# An antibody at the tail of a DUF7660 protein

A glutamate ends the chain of this target, a DUF7660 family protein from Streptomycetaceae. It sits on a short tail, just after a methionine and a tyrosine, within a binding site made of helices and loops. The binder is an antibody Fv.

Target sequence: MPQPLNPGDRIPDQDAFAAFLARLHEDCRQRGDQWENVTLERFLEALAAWVSTGPAWYECNLQEPLPSDGNWTYLAHALMAATMYE

Starting antibody: VH: QVQLVQSGSELKKPGASVKVSCKASGYTLTSRIFNWVRQAPGQGLEWMGWIVVYWGMPTYAQGFTGRFVFSLDTSVSTAYLQISSLKAEDTAVYYCARTLRDRNSSSSTREGLSVWGQGTTVTVSS VL: DIQMTQSPSTLSASVGDRVTITCRASQSIDDKLAWYQQKPGKAPKLLIYKASNLYSGVPSRFSGSGSGTEFTLTISSLQPDDFATYYCQQLYLVFRTFGQGTKLEIK

In silico complex, binder last:
């Protein structure tokens, strides 16, 4: 099954982000029992922790500075991380 | 009970590469993240990063974003650490570690590393 | 990054003593702290998670406390088996960091 976001993927605009959300939602529907963070509380906790790590993760792990404007790729990474990050 | 069994010690020359394996057994993928931790001789523990099994996506700590590659082979429940262009300062014990999630625990997502491999000593000398 | 500073670096104590090791975070980490014990040549073992929760199989003489930036590991009555190096680790951010370690020497 394809991942909602593969390494190197870009989410350039709102339409692409909406499509990413639909893929992530479908992954939750089909394989959500394999997600670490399936309750709203756990998901929000993981999302906050990942976002608090902030630009450093993006710069270290994607080898790019965090974009200063419309940041849909960053948001997609944050949401995908929130499903699994402990 | 989850066990992590690592590959044997390695003696390498500068410039070579090494690939350390960490095979999981016991509960099937109850922890969804493999952590890598380094300990240089006489030094403390250093978190190198992790790889998320479900997405196959690594996260590297600062200082480990170049010559270090985490990977998985889920068909044999094994995680790998590859270090290229070895330097003398890469001499260390390398551990893999996982959180063992207690199904009876509350919903905390940030528990400690409860299961550790035995460690793999990599020695880099000329 | 969150820096974790342990004190003391080395602690000498006798069997039966009550000992306390401290760990300070450079910013609040709520209760997202773990303590580990490591003996020479062995992998670390988890003692405490979420600042105060005793991990399964760990003797009850071990306890943890604290929140925010200040944390302590206490051994209420030191035993010979407790000779080891102790590490704290913050799990608040994705980039986990360990303290530098505290070597506990018996006698």
């Amino acid at each position: 099954m394809p991942q909602p976001l593969n390494p190197g993927d870009r989410i350039p605009d709102q339409d692409a982000f909406a499509a990413f959300l639909a893929r992530l939602h479908e992954d939750c529907r089909q394989r959500g029992d394999q997600w670490e963070n399936v309750t709203l509380e756990r998901f929000l906790e993981a999302l906050a922790a990942w976002v608090s790590t902030g630009p450093a993760w993006y710069e270290c792990n994607l080898q790019e500075p965090l974009p200063s404007d419309g940041n849909w790729t960053y948001l997609a990474h944050a949401l995908m991380a929130a499903t699994m990050y402990e | 009970q989850v066990q992590l069994v690592q590959s044997g010690s390695e003696l390498k020359k500068p410039g070579a590469s090494v690939k350390v394996s960490c095979k999981a057994s016991g509960y099937t993928l109850t922890s969804r993240i493999f952590n890598w931790v380094r300990q240089a001789p006489g030094q403390g523990l250093e978190w190198m990063g992790w790889i998320v099994v479900y997405w196959g996506m690594p996260t590297y700590a600062q200082g480990f974003t170049g010559r270090f590659v985490f990977s998985l082979d889920t068909s044999v429940s094994t995680a790998y650490l590859q270090i290229s262009s070895l330097k003398a300062e890469d001499t260390a014990v390398y551990y893999c570690a996982r959180t063992l999630r207690d199904r009876n625990s509350s919903s905390s997502t940030r528990e400690g590393l409860s299961v550790w491999g035995q460690g793999t000593t990599v020695t880099v000398s000329s | 990054d969150i820096q974790m500073t342990q004190s003391p670096s080395t602690l000498s104590a006798s069997v039966g003593d009550r000992v306390t090791i401290t760990c300070r975070a450079s910013q609040s980490i709520d209760d997202k702290l773990a303590w580990y014990q490591q003996k020479p040549g062995k992998a670390p073992k988890l003692l405490i998670y979420k600042a105060s929760n005793l991990y399964s199989g760990v003797p009850s003489r071990f306890s943890g406390s604290g929140s925010g930036t200040e944390f302590t590991l206490t051994i209420s009555s030191l035993q010979p088996d407790d000779f080891a190096t102790y590490y704290c680790q913050q799990l608040y951010l994705v980039f986990r960091t360990f303290g530098q370690g505290t070597k506990l020497e018996i006698k």

All structures and outcomes here are computed, so a change in binding is a prediction and never a measurement.

Antibody residues carry H: for the heavy chain or L: for the light chain, and target residues have no prefix. Numbering is sequential along each chain. Each mutant is made from and compared with the template, the best design up to that point.

## CDR-H3 and the charged patch

Q: What does H:T99S do in CDR-H3?

A: Computed binding stays about the same, so the template stands. H:Thr99 hydrogen bonds to the terminal Glu86, and serine keeps that bond. Both have a hydroxyl, and threonine's extra methyl appears dispensable.

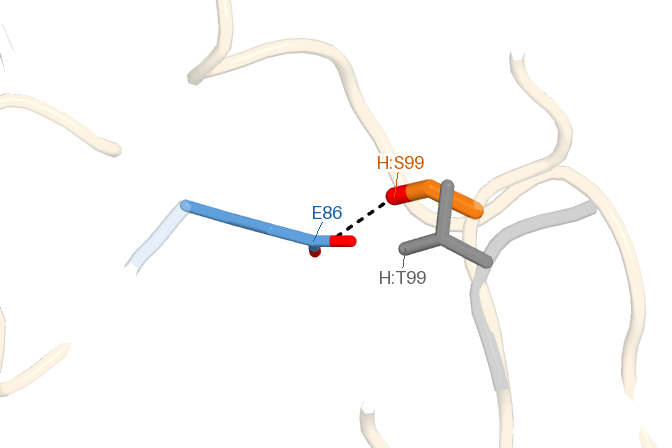
H:T99S beside Glu86, with the old side chain in gray, the new one in orange and target residues in blue. Throughout, dashed lines are the polar contacts of just the one model drawn; only those that persist from model to model count as bonds in the text.

Q: How about H:S107T, further along the loop?

A: Predicted affinity hardly moves, and the mutation is not kept. Serine grazes Arg42, while threonine grazes both Glu41 and Arg42. Elsewhere, H:Arg101 settles against Glu36 and the backbone of H:Arg103 hydrogen bonds to Arg42, with no evident payoff.

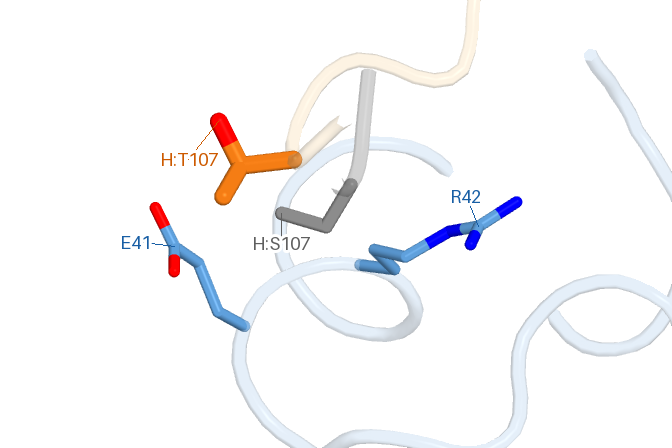
H:S107T with Glu41 and Arg42.

Q: Does a positive charge there, H:S107R, matter?

A: The predicted effect is neutral, leaving the template as it is. Arginine only brushes Arg42, as serine does, and H:Thr109 loses its hydrogen bond to Glu45. Position 107 seems too peripheral for size or charge to count for much.

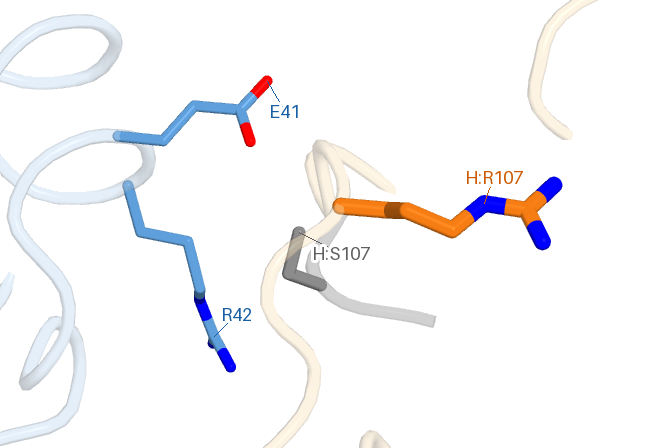
H:S107R with Glu41 and Arg42.

Q: What if H:R101G removes a CDR-H3 side chain?

A: The mutant is about level by the score and is set aside. H:Arg101 forms a salt bridge with Glu36 but also lies near the like-charged Arg42. Glycine has neither interaction, so attraction and repulsion may roughly cancel. The bond from H:Thr109 to Glu45 disappears again.

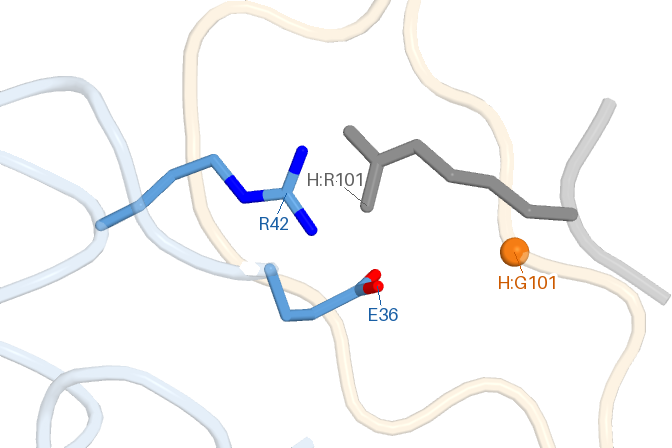
H:R101G with Glu36 and Arg42.

## CDR-H1, CDR-H2 and the surface around Met84

Q: What follows from H:Y54D in CDR-H2?

A: Computed binding goes down, and the template stays. H:Tyr54 hydrogen bonds to Asp27 and Arg31 and rests against them, as well as Gln34, Trp35 and Met84. The aspartate mutant cannot be placed reliably, so the reason is uncertain, but a short acid would lack the ring's surface and could repel Asp27.

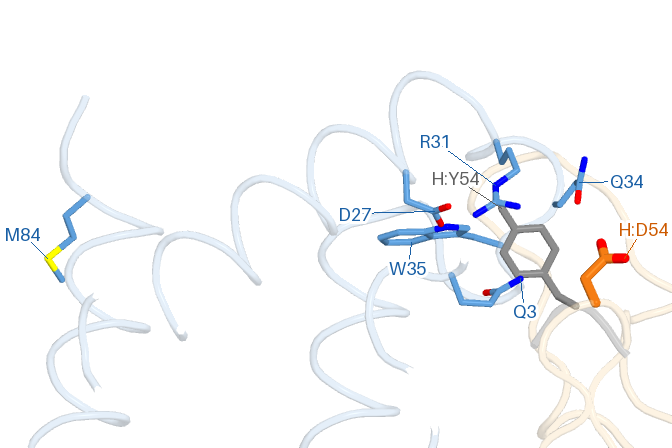
H:Y54D with Asp27, Arg31, Gln34, Trp35 and Met84.

Q: How does H:I33T fare in CDR-H1?

A: Predicted affinity increases, and this mutant becomes the template. Isoleucine presses against Glu86, whereas threonine only skims it. A smaller, polar side chain may be an easier neighbour for that acid.

The gain could also arise elsewhere. H:Tyr54 adds a hydrogen bond to Trp35, H:Met57 meets Asn6 and H:Pro58 meets Pro7, although H:Thr109 lets go of Arg42 and Glu45.

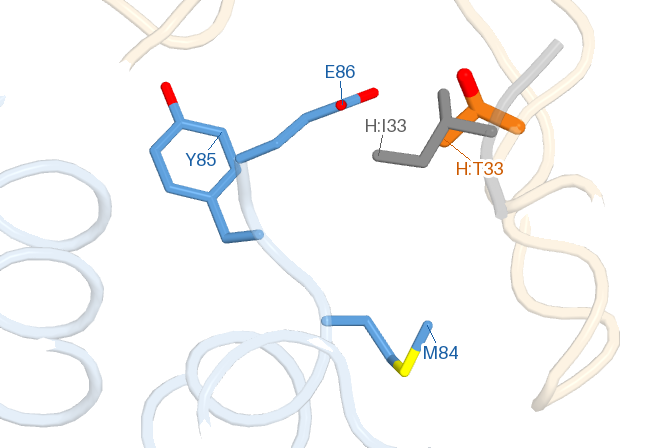
H:I33T with Met84, Tyr85 and Glu86.

Q: What happens with H:W55Q in CDR-H2?

A: It is predicted to weaken binding greatly and is dropped. H:Trp55 nestles against Gln3, Pro4, Leu24, Asp27 and Met80. It hydrogen bonds to Thr83 and the Met80 backbone, with a backbone bond to Gln3 as well. The mutant's pose is too uncertain to read, but glutamine probably cannot replace the indole's broad nonpolar face.

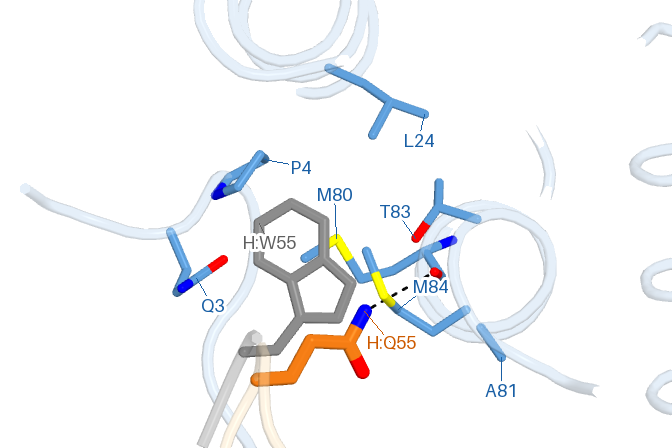
H:W55Q with Gln3, Pro4, Leu24, Met80, Thr83 and Met84.

Q: Back in CDR-H3, what does H:S105Y change?

A: Computed binding is essentially unchanged, and so is the template. Serine has only a glancing contact with Arg42, and tyrosine finds no lasting partner. A big ring seems to offer little without a surface to lie on.

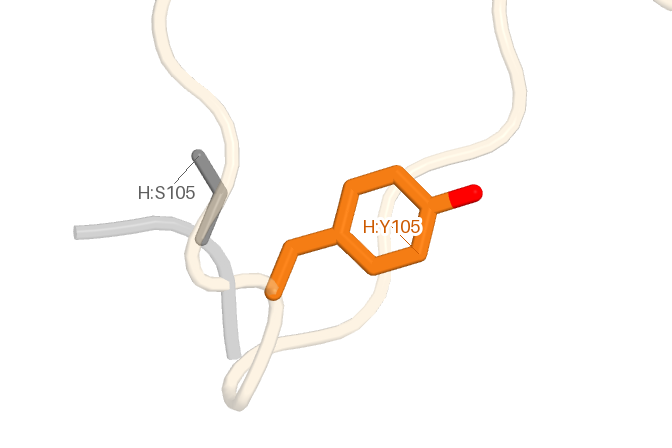
H:S105Y, with no target residue near enough to draw.

Q: What does one more carbon, H:V52I, do in CDR-H2?

A: The predicted effect is strongly positive, making this the new template. Both valine and isoleucine lie against Met84, and the longer branch may fit that nonpolar side chain more snugly.

Nearby, H:Met57 leaves Asn6 and Pro7 for Trp57 and Ala81, while L:Phe95 loses touch with Cys60. Since position 52 keeps the same partner, this repacking may account for part of the gain.

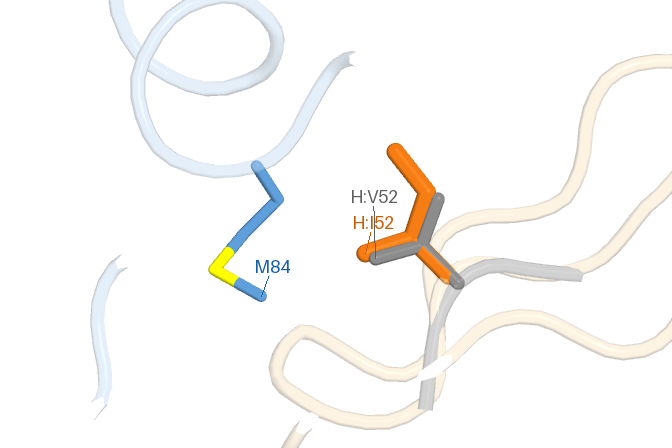
H:V52I with Met84.

Q: And H:L29F, in CDR-H1?

A: The mutant is superior by the score and takes over as the template. Neither leucine nor phenylalanine holds a contact with the target, so the effect is presumably indirect, perhaps through the shape of the loop.

H:Thr33 now sits against Glu86 and gains a backbone hydrogen bond to it, and H:Ile52 reaches Ala81. Meanwhile, L:Leu93 leaves Ser52 and L:Arg96 loses its bond to the Glu86 backbone.

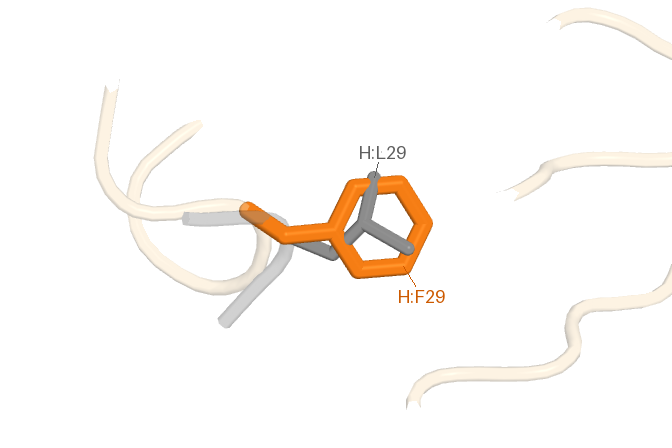
H:L29F, with no target residue close enough to show.

Q: What comes of H:Y54R in CDR-H2?

A: Predicted affinity decreases sharply, so tyrosine stays. Arginine makes a salt bridge with Asp27 and still touches Gln34 and Met84, but it brings positive charge close to Arg31. Tyrosine's hydrogen bonds to Arg31 and Trp35 vanish, H:Trp55 slips from Leu24 and Thr83, and H:Pro58 leaves Pro7. The salt bridge apparently cannot cover those costs.

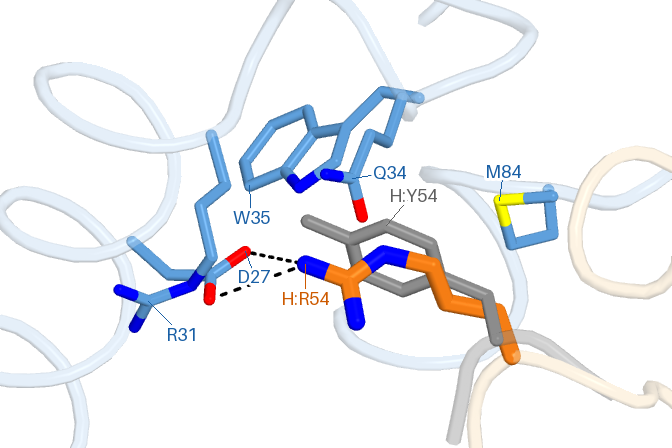
H:Y54R with Asp27, Arg31, Gln34, Trp35 and Met84.

## Around Glu45 and Thr53

Q: What does the charge reversal H:R110E do in CDR-H3?

A: Computed binding goes down steeply, and the mutation is discarded. In this template, H:Arg110 forms a salt bridge with Glu45 and lies along Tyr85 and Glu86. Glutamate keeps none of this, plausibly because the target's acids repel it. H:Thr33 also loses packing and a hydrogen bond with Glu86.

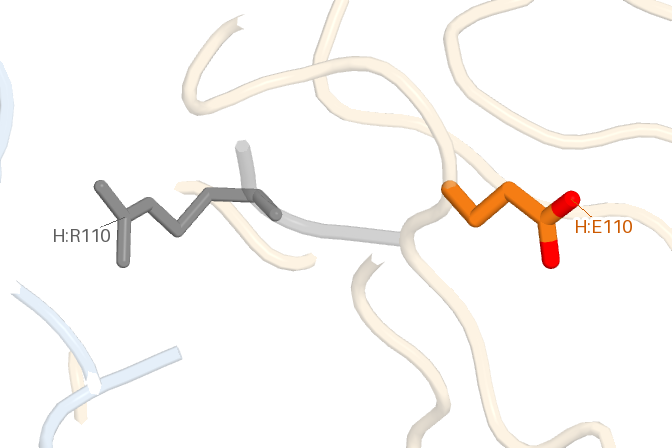
H:R110E, with the old binder laid onto the new pose and no target residue near enough to draw.

Q: How does CDR-L3 respond to L:L93T?

A: Predicted affinity holds roughly steady, and the template keeps its leucine. Either residue leans on Thr53, which suggests that this contact does not need a large hydrophobic side chain.

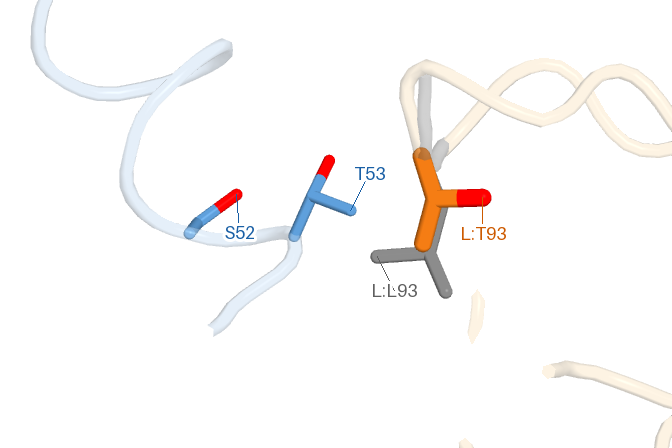
L:L93T with Ser52 and Thr53.

## Across CDR-H2 and CDR-H3

Q: What about lysine in CDR-H2, with H:Y54K?

A: It is far inferior by the score and is not adopted. Lysine pairs with Asp27, hydrogen bonds to Gln34 and touches Trp35 and Met84. Like arginine, however, it puts a positive charge beside Arg31 and gives up tyrosine's hydrogen bonds to Arg31 and Trp35. H:Pro58 again loses Pro7. A neutral ring seems better suited to sitting between opposite charges.

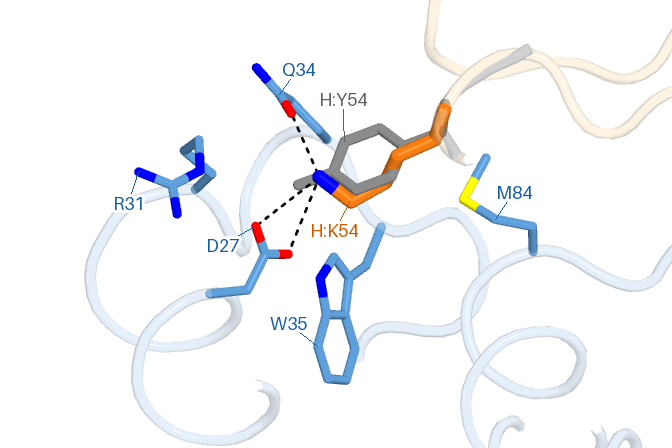
H:Y54K with Asp27, Arg31, Gln34, Trp35 and Met84.

Q: What does an aromatic ring bring to CDR-H3 in H:R101F?

A: The predicted effect is strongly negative, so arginine remains. Phenylalanine trades the Glu36 salt bridge for simple packing on that acid, and H:Trp55 loses packing on Thr83. Glycine gave up the same bridge harmlessly, though in an earlier template. The trouble may therefore be a bulky nonpolar ring beside a charge, but the contacts do not settle it.

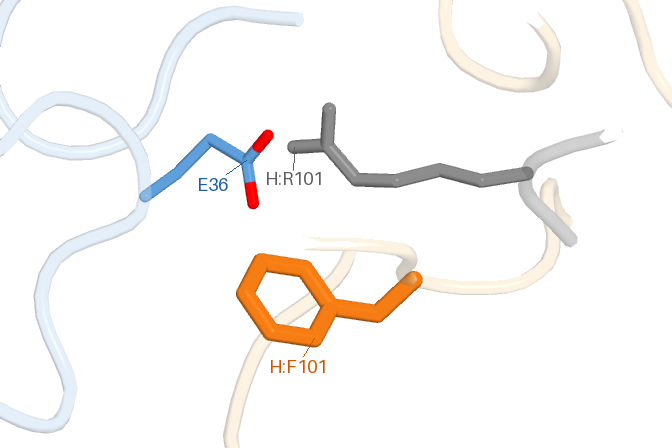
H:R101F with Glu36, the old binder laid onto the new pose.

Q: How does H:P58I play out in CDR-H2?

A: Computed binding goes down, and the template retains proline, which rests against Pro7. Isoleucine loses that contact and makes a backbone hydrogen bond to Trp57 instead. H:Thr59 loses its own bond to Trp57, H:Met57 leaves His77, and H:Trp55 loses packing on Thr83. Proline's rigidity may help keep these neighbours in place.

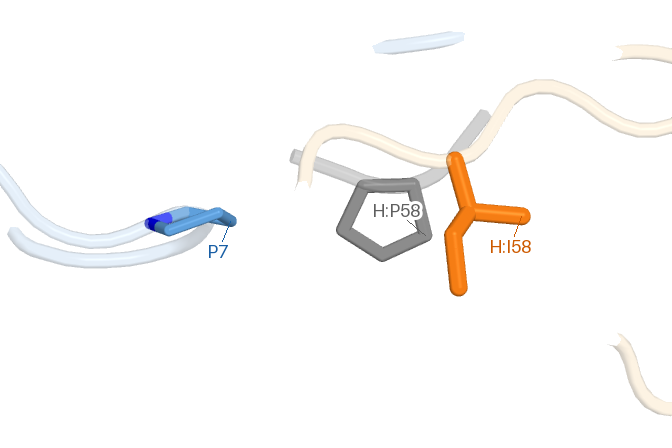
H:P58I with Pro7.

Q: What is the effect of H:R110L in CDR-H3?

A: It is predicted to weaken binding and is not carried forward. Leucine keeps neither the Glu45 salt bridge nor the contacts with Tyr85 and Glu86. The drop is smaller than with glutamate, consistent with both losing arginine's interactions while only the acid adds repulsion.

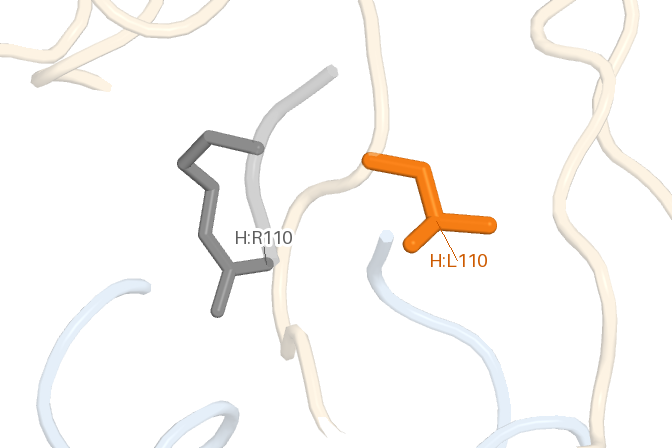
H:R110L, with the old binder laid onto the new pose and no target residue close enough to show.

Q: What if H:Y54G strips the side chain from position 54?

A: Predicted affinity decreases greatly, and the template is unchanged. The model gives no dependable pose, so the details are uncertain. Glycine brings no charge, which suggests that losing tyrosine's ring and hydroxyl is costly in itself, possibly along with added loop flexibility.

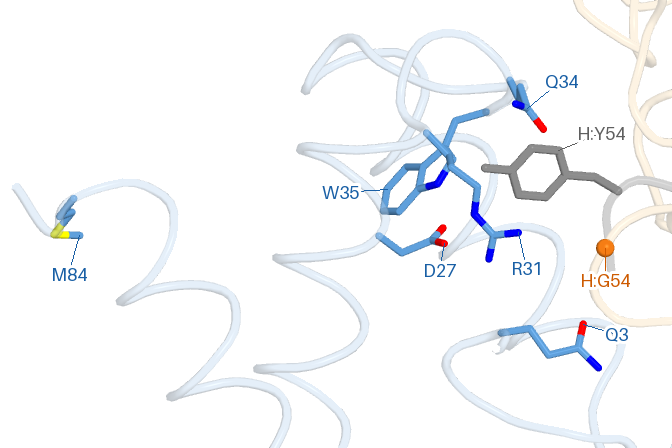
H:Y54G with Asp27, Arg31, Gln34, Trp35 and Met84.

## What the target wants

The best design carries H:I33T, H:V52I and H:L29F. Its modelled interface is confident, and its predicted binding is far stronger than that of the starting antibody.

Final antibody: VH: QVQLVQSGSELKKPGASVKVSCKASGYTFTSRTFNWVRQAPGQGLEWMGWIIVYWGMPTYAQGFTGRFVFSLDTSVSTAYLQISSLKAEDTAVYYCARTLRDRNSSSSTREGLSVWGQGTTVTVSS VL: DIQMTQSPSTLSASVGDRVTITCRASQSIDDKLAWYQQKPGKAPKLLIYKASNLYSGVPSRFSGSGSGTEFTLTISSLQPDDFATYYCQQLYLVFRTFGQGTKLEIK

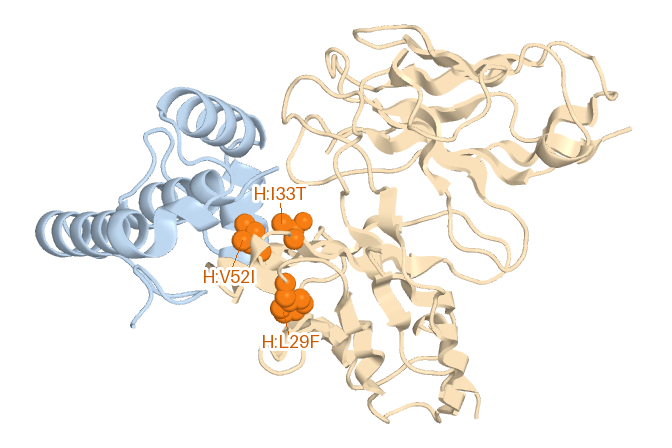
The final complex, with the target in pale blue, the binder in pale orange and the side chains that differ from the start as orange spheres.

The predictions favor an interface built on CDR-H2. They call for tyrosine at H:54 between Asp27 and Arg31, tryptophan at H:55 against Leu24 and Met80, isoleucine at H:52 against Ala81 and Met84, and proline at H:58 beside Pro7.

Near the terminal Glu86, they prefer a small, polar threonine at H:33, perhaps helped indirectly by phenylalanine at H:29, and arginine at H:110 to pair with Glu45. L:Val94 and L:Phe95 add nonpolar contacts around Thr53, though neither is tested by mutation. H:99, H:105, H:107 and L:93 tolerate the changes tried.

The predictions argue against charge or glycine at H:54, glutamine at H:55, isoleucine at H:58, phenylalanine at H:101, and an acid or leucine at H:110.